# Designing a minibinder for PxpA

How can a small protein grip a surface made mostly of loops, where charged and polar side chains mingle with a few greasy ones? Burying the greasy groups is useful only if their polar neighbors still find partners or water. This is the problem posed by a site on the 5-oxoprolinase subunit PxpA from Flavobacteriales. All structures and binding outcomes here are computed, with no experimental affinity measurements behind them.

Target sequence: MNKNTKIDFNCDLGEGLDNEHLLMPYLSSCNIACGAHAGSVEVIDKVIELALSHGVKIGVHPSYPDKENFGRVVLEMTDVELHESLKDQLQLFKERAAMQDATIHHVKPHGALYNLIAVDEEKAVIVSKAVKAIFDDVKLYVPFNSKIEKVARDQGIEIIYEAFADRNYNDDLTLVSRSEPDATITDKEQVVTHVKRMFEESKVKTIQDNERDIKAETFCLHGDNEKAIEILKTLHQEFL

Starting binder, 65 residues: MEKELYKALMDTMDKYKAEWAKIDSKKEEGNVIEYTYYAYFGNGKKEFTIILTLENGEYTVEVKE

A model of the two together, with the target as the first chain:
Amino acid sequence: MNKNTKIDFNCDLGEGLDNEHLLMPYLSSCNIACGAHAGSVEVIDKVIELALSHGVKIGVHPSYPDKENFGRVVLEMTDVELHESLKDQLQLFKERAAMQDATIHHVKPHGALYNLIAVDEEKAVIVSKAVKAIFDDVKLYVPFNSKIEKVARDQGIEIIYEAFADRNYNDDLTLVSRSEPDATITDKEQVVTHVKRMFEESKVKTIQDNERDIKAETFCLHGDNEKAIEILKTLHQEFL
Amino acid sequence: MEKELYKALMDTMDKYKAEWAKIDSKKEEGNVIEYTYYAYFGNGKKEFTIILTLENGEYTVEVKE
């Protein structure tokens, strides 16, 4: 792997929190909702413009087309229906970006879609085919040791490993359940240590107090975290 | 019917603080429709069934865990 890879911090934007302007100065990249689980053409245009003004890399954030459940539920769709929905979402975003001469850096699926393709090879193929159908040269953000990692590479899509800066991990590299008190890391110094271990040493210290191998080049923060801006500023200072 | 289903689904996911969910099965018998889901959280998952019963043009909803 490329050991000289620059660290990247990303956040999901255009999802209705109205905090994009506060986060954007400290981000490396962003994942912009494309109207299926959240957002609209108007929101897409505004967030692209803001990302351009701050030099932030622009990614598209496609989902199951389900605003009611915020894209967190795997819908009963045929493979053809899912494929066409994703192509429509990606095509719409591509057109909006082109109107502002914006380069699209990556794709990061949202919610249930992100989680499903990590474990379901057939759905990973559908997503990868939709990406290839719309984009010639984009990256895909994927979790390390996932089905989508292998499928995307086999289809010639460049992947970027993603980890979560503000979440604890289990020994099997799943995230600690949000029902547990230590699911989220809120102390900025602990977040820095967590990220540094994953990025520089390719290890994560799990909640069971073990070390596991991980690869991570981009690190997601949750924008709805009350401390997200403070944590992101600290990460920016420490790593950028 | 979708309104009743989605509300029960989201309420149940919030109860478990689930990251995501996936339908396992759907069964229809007469005026009763059963949707079975897995809710995923951390390294765990939990099965639940949403039961919709149609009577007099209205759906009643029951969640079975």

Each variant applies one or two swaps to the best binder so far, called the template, and is compared with it.

## The first helix, the loops and the target's arginines

What happens when the binder takes Leu9Gln and Lys17Glu together? The variant ranks about level with the template, which stays. In the first helix, Gln9 trades leucine's contact with target Val73 for a hydrogen bond and packing with target Asn69. In the following loop, Glu17 lies against target Arg178 and Ser179 as lysine does, without forming a salt bridge. Binder Phe41 also gains contact with target Ser177.

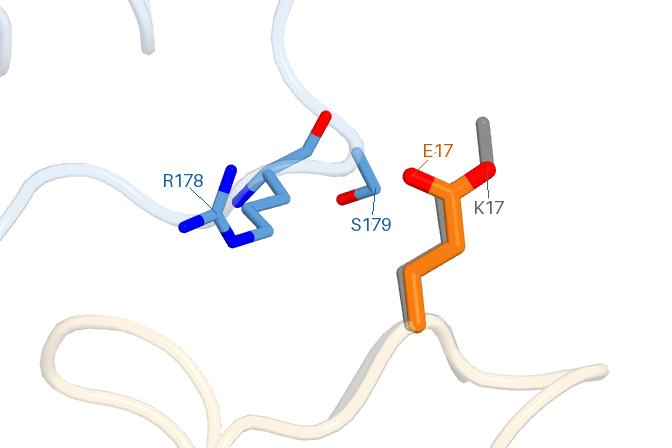
Lys17Glu beside target Arg178 and Ser179, with the old side chain gray, the new one orange and target residues blue. These views use one predicted model apiece and draw its polar contacts as dashes; the text counts only contacts that most of the models share.

How do Tyr16Phe and Gly42Asp fare? The pair is inferior by the score and yields no reliable bound structure. Helical Tyr16 has no consistent target contact, whereas Gly42 sits in a loop grazing target Asn170, Thr174, Leu175 and Ser177. A carboxylate may fit poorly there, though the swaps cannot be judged separately.

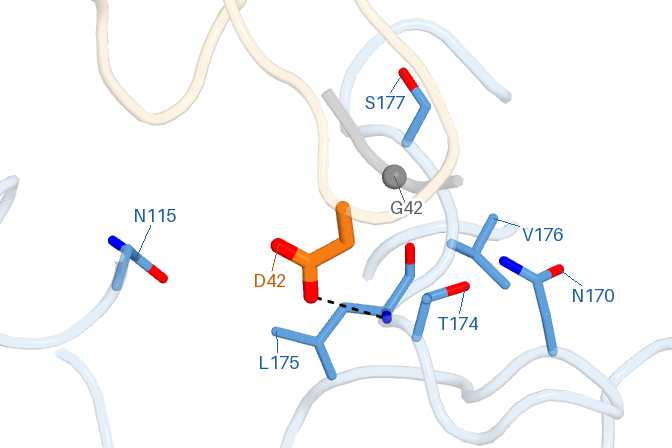
Gly42Asp near target Asn170, Thr174, Leu175 and Ser177.

What about Tyr6Lys with Gly42Leu? This variant ranks worse, and its placement is uncertain. Helical Tyr6 rests against target Glu68, but any attraction to lysine is not enough to offset the pair's cost. Leucine may crowd the loop at binder position 42.

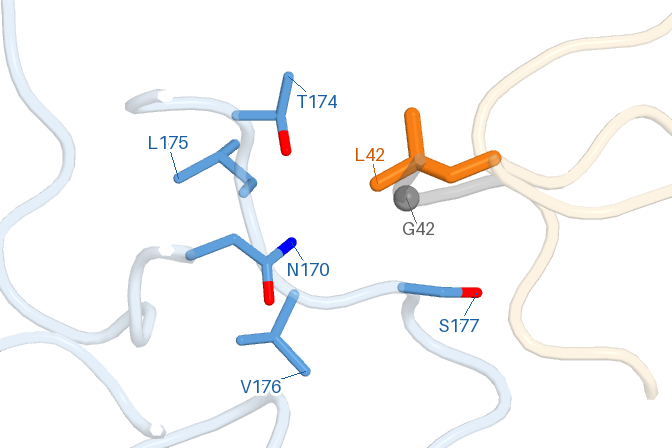
Gly42Leu near target Asn170, Thr174, Leu175 and Ser177.

What does Glu19Gln do alone? It is predicted to bind more weakly, with no dependable docking arrangement. Glu19, on the binder's first strand, forms salt bridges with target Arg167 and Arg178. Glutamine has nearly the same shape but is neutral, which suggests that the negative charge is what matters.

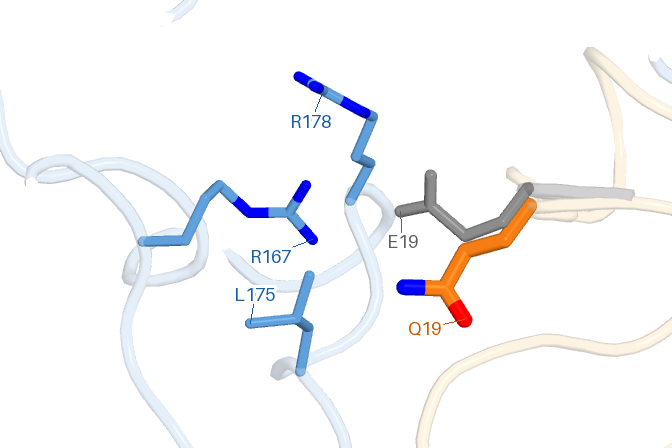
Glu19Gln beside target Arg167, Leu175 and Arg178.

## The helix face and the first strand

How does the binder respond to Tyr6Ala? The swap is expected to enhance affinity greatly, and this variant becomes the template. Alanine still touches target Glu68, and binder Phe41 picks up target Ser177. That new contact also appears with Leu9Gln and Lys17Glu, without benefit, so it is an unlikely explanation by itself. Removing the bulky ring may let the helix settle more comfortably.

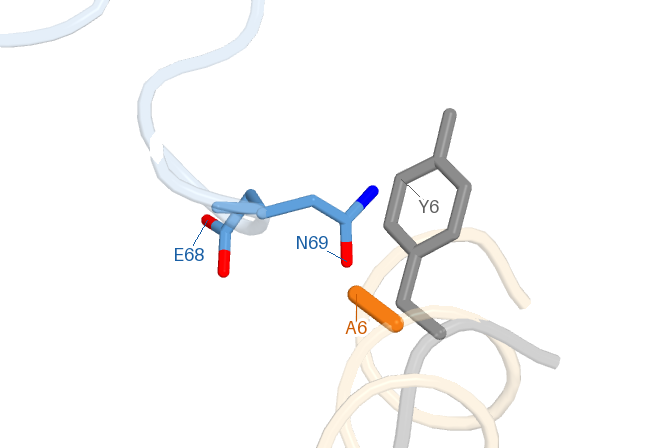
Tyr6Ala beside target Glu68 and Asn69.

Does Lys26Arg make a difference? The ranking is essentially unchanged, so lysine stays. Both side chains are positive, and neither keeps a steady hold on the target from this first-strand position.

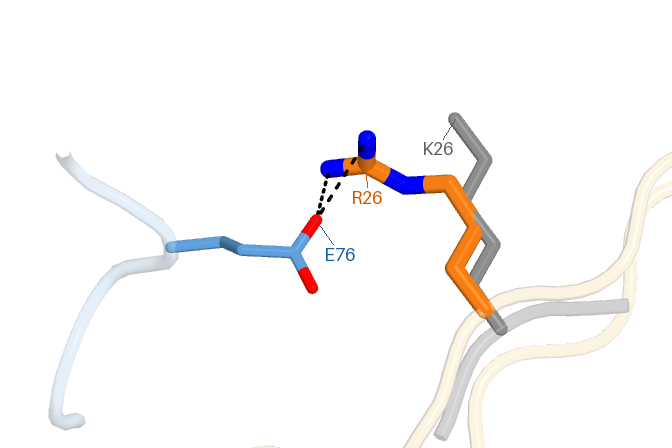
Lys26Arg near target Glu76.

What follows from Thr12Val and Trp20Tyr? The variant is far inferior by the score. Binder position 12, in the helix, makes no lasting target contact with either residue. On the strand, Trp20 covers target Val74, Ala112, Asn115 and Leu116, while tyrosine keeps the others but loses Leu116. The smaller ring probably fills this largely hydrophobic patch less well, although Val12 may contribute.

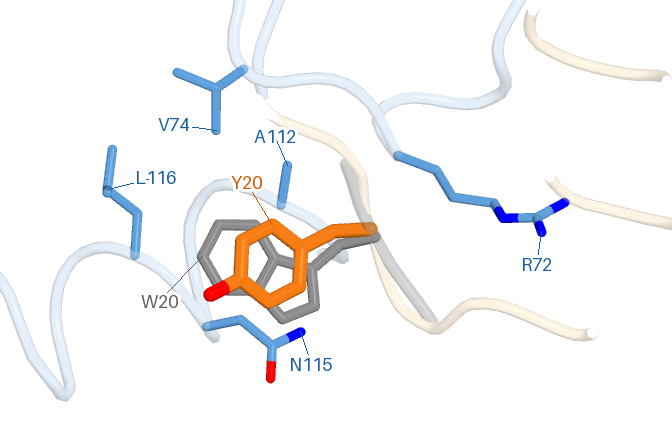
Trp20Tyr among target Val74, Ala112, Asn115 and Leu116.

What is the effect of Gly42Met by itself? Predicted binding is much weaker, and the complex has no trustworthy arrangement. Glycine skims target Asn170 and the stretch from Thr174 to Ser177. Since the aspartate and leucine variants also rank worse, this binder loop probably lacks room for such side chains or needs glycine's backbone freedom.

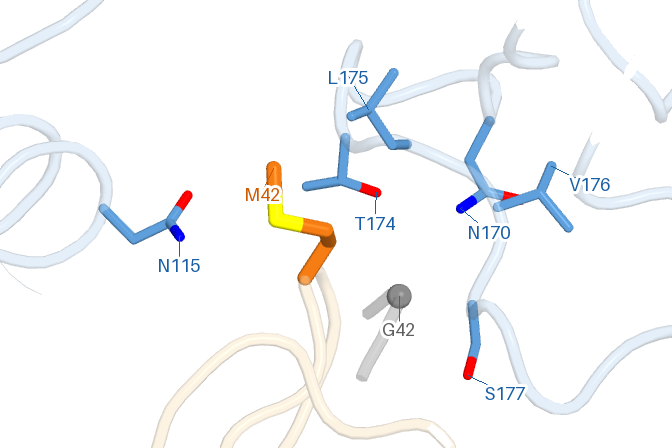
Gly42Met beside target Asn170 and Thr174 through Ser177.

Where do Ala6Tyr and Lys22Ile leave the design? It ranks far worse. Binder position 6 still meets target Glu68, and strand position 22 still meets target Val74, so the contacts do not explain the drop. Undoing the favorable Tyr6Ala swap could account for it, leaving isoleucine's role unresolved.

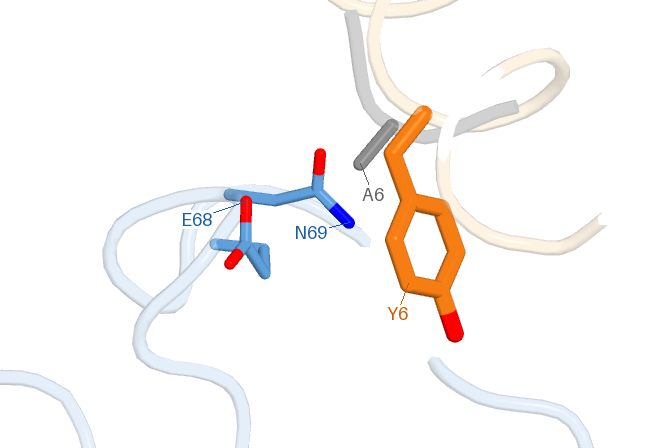
Ala6Tyr beside target Glu68 and Asn69.

How does Ala18Glu combine with Ile23Asp? A large reduction in affinity is expected, and no clear binding mode emerges. In the template, the backbone of loop residue Ala18 hydrogen-bonds to target Arg72, while strand residue Ile23 leans on target Glu76. Asp23 could repel that glutamate, and Glu18 could disturb the loop, but neither effect is isolated.

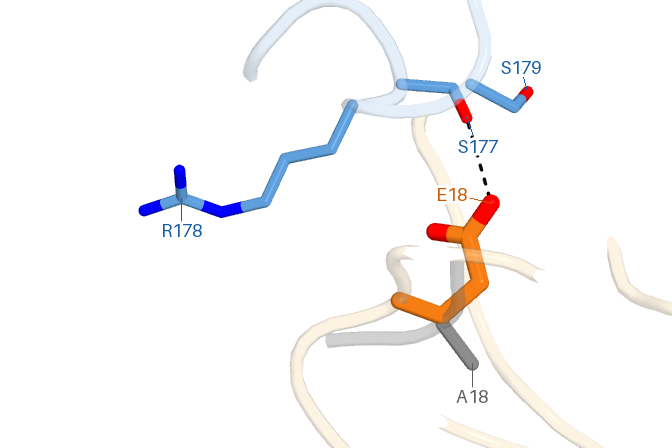
Ala18Glu near target Ser177, Arg178 and Ser179.

## The second strand and the target's Glu68–Val74 loop

What comes of Glu2Lys with Phe41Met? The variant is superior by the score, and both swaps enter the template. Binder position 2, at the start of the helix, has no stable target contact before or after. On the second strand, Phe41 presses against target Ser177, which methionine only brushes. The contacts offer no clear reason for the gain, and neither swap can claim it alone.

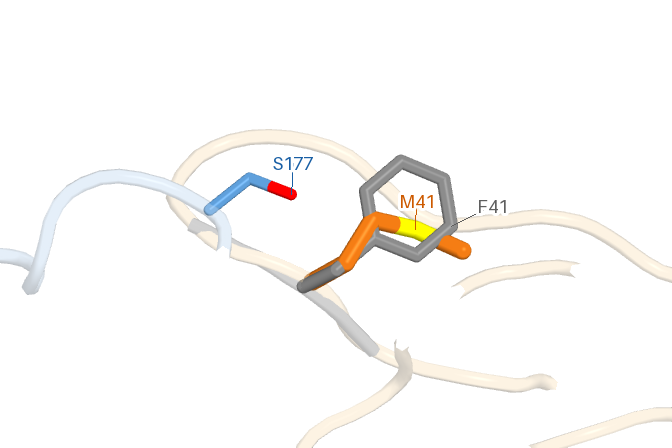
Phe41Met beside target Ser177.

How do Leu9Ile and Met10Gly affect the interface? The binder is predicted to bind more tightly, and both are carried forward. Ile9 preserves the hydrophobic contact with target Val73. Gly10 only grazes target Asn69, where methionine packs, and the backbone of binder Ala6 now hydrogen-bonds to that asparagine. Glycine usually costs helix stability, but here it may clear space for this bond.

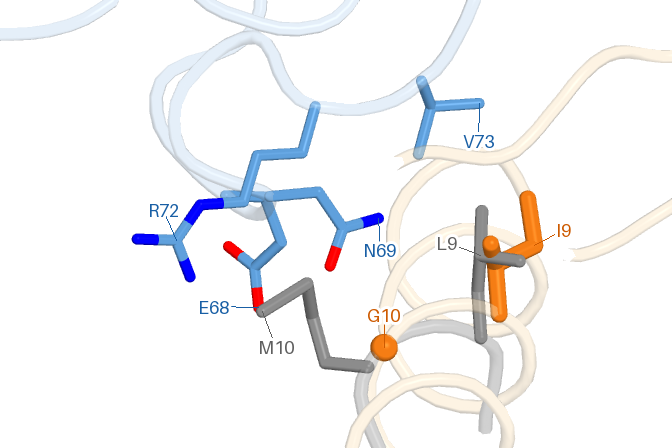
Leu9Ile and Met10Gly beside target Glu68, Asn69, Arg72 and Val73.

What if Gly10Thr is paired with Ala21Asn? The result ranks much worse and cannot be placed reliably on the target. The template's Ala21 makes backbone-to-backbone hydrogen bonds with target Arg72 and Val74, as strands do in a sheet. Asparagine might disrupt that pairing, or threonine might crowd target Asn69.

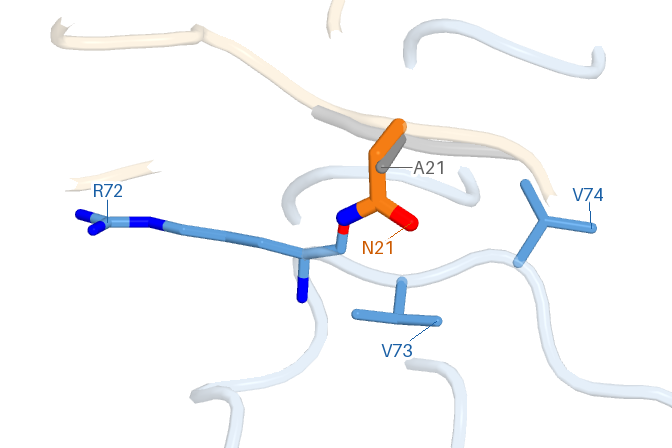
Ala21Asn beside target Arg72, Val73 and Val74.

What does Gly10Met do on its own? It is expected to reduce affinity. Methionine regains its packing against target Asn69, but binder Ala6 loses its hydrogen bond to that residue. Binder Ile9 also leaves target Val73, and binder Lys22 loses a contact with target Leu116. With Ile9 held constant, this comparison favors glycine, apparently because it lets neighboring residues engage.

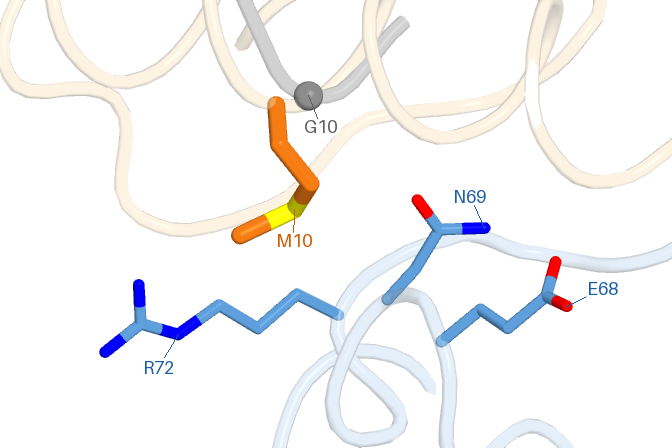
Gly10Met beside target Glu68, Asn69 and Arg72.

And Ala21Leu? By the score, it is greatly inferior. The backbone bonds to target Arg72 and Val74 persist, and leucine even adds contact with target Val73, so no missing interaction at this position explains the result. Taken with the asparagine variant, it suggests that larger side chains strain a close fit.

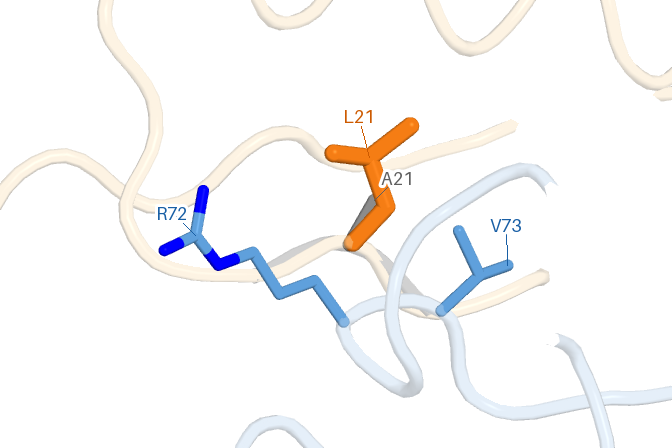
Ala21Leu beside target Arg72 and Val73.

How does the binder fare with Tyr16Ile and Glu19Lys? It is predicted to bind far more weakly, with no well-defined position on the target. The template's Tyr16 only just reaches target Ser179, whereas Glu19 pairs with target Arg167 and Arg178. Lysine would bring positive charge to those arginines. Repulsion is plausible given the Glu19Gln result, though Ile16 may share the cost.

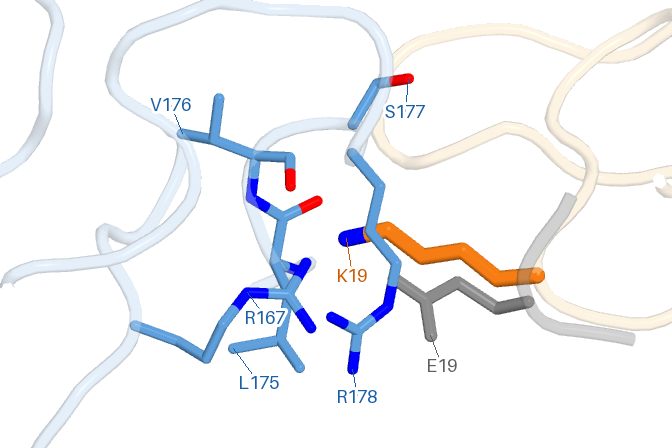
Glu19Lys, with the variant laid onto the earlier design's pose, near target Arg167 and Arg178.

## The whole interface

The best design carries Glu2Lys, Tyr6Ala, Leu9Ile, Met10Gly and Phe41Met. It ranks far above the start, and its interface is predicted with confidence.

Final binder: MKKELAKAIGDTMDKYKAEWAKIDSKKEEGNVIEYTYYAYMGNGKKEFTIILTLENGEYTVEVKE

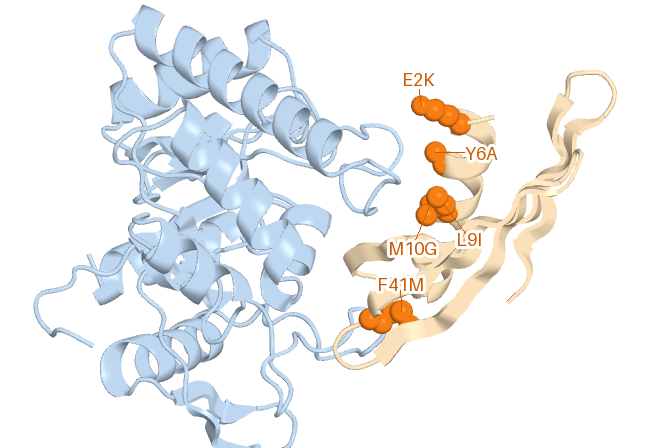
The final complex, with the target pale blue, the binder pale orange and side chains that differ from the start as orange spheres.

What does this target want from a binder? The predictions favor a strand with a negative Glu19 facing target Arg167 and Arg178, a large aromatic Trp20 spanning target Val74, Ala112, Asn115 and Leu116, and a small Ala21 whose backbone pairs with target Arg72 and Val74. In the final model, binder Lys22 adds packing, while binder Ile23 and Lys26 meet target Glu76, the lysine now through a salt bridge.

On the binder's helix, they favor small residues at positions 6 and 10, opposite target Glu68 and Asn69, with hydrophobic Ile9 against target Val73 and Met13 against target Arg72. They also favor keeping binder Gly42, beside the backbone hydrogen bond from binder Asn43 to target Thr174. The changes they disfavor are losing the negative charge at binder position 19, probably shrinking the ring at 20, and adding bulk at 6, 10, 21 or 42.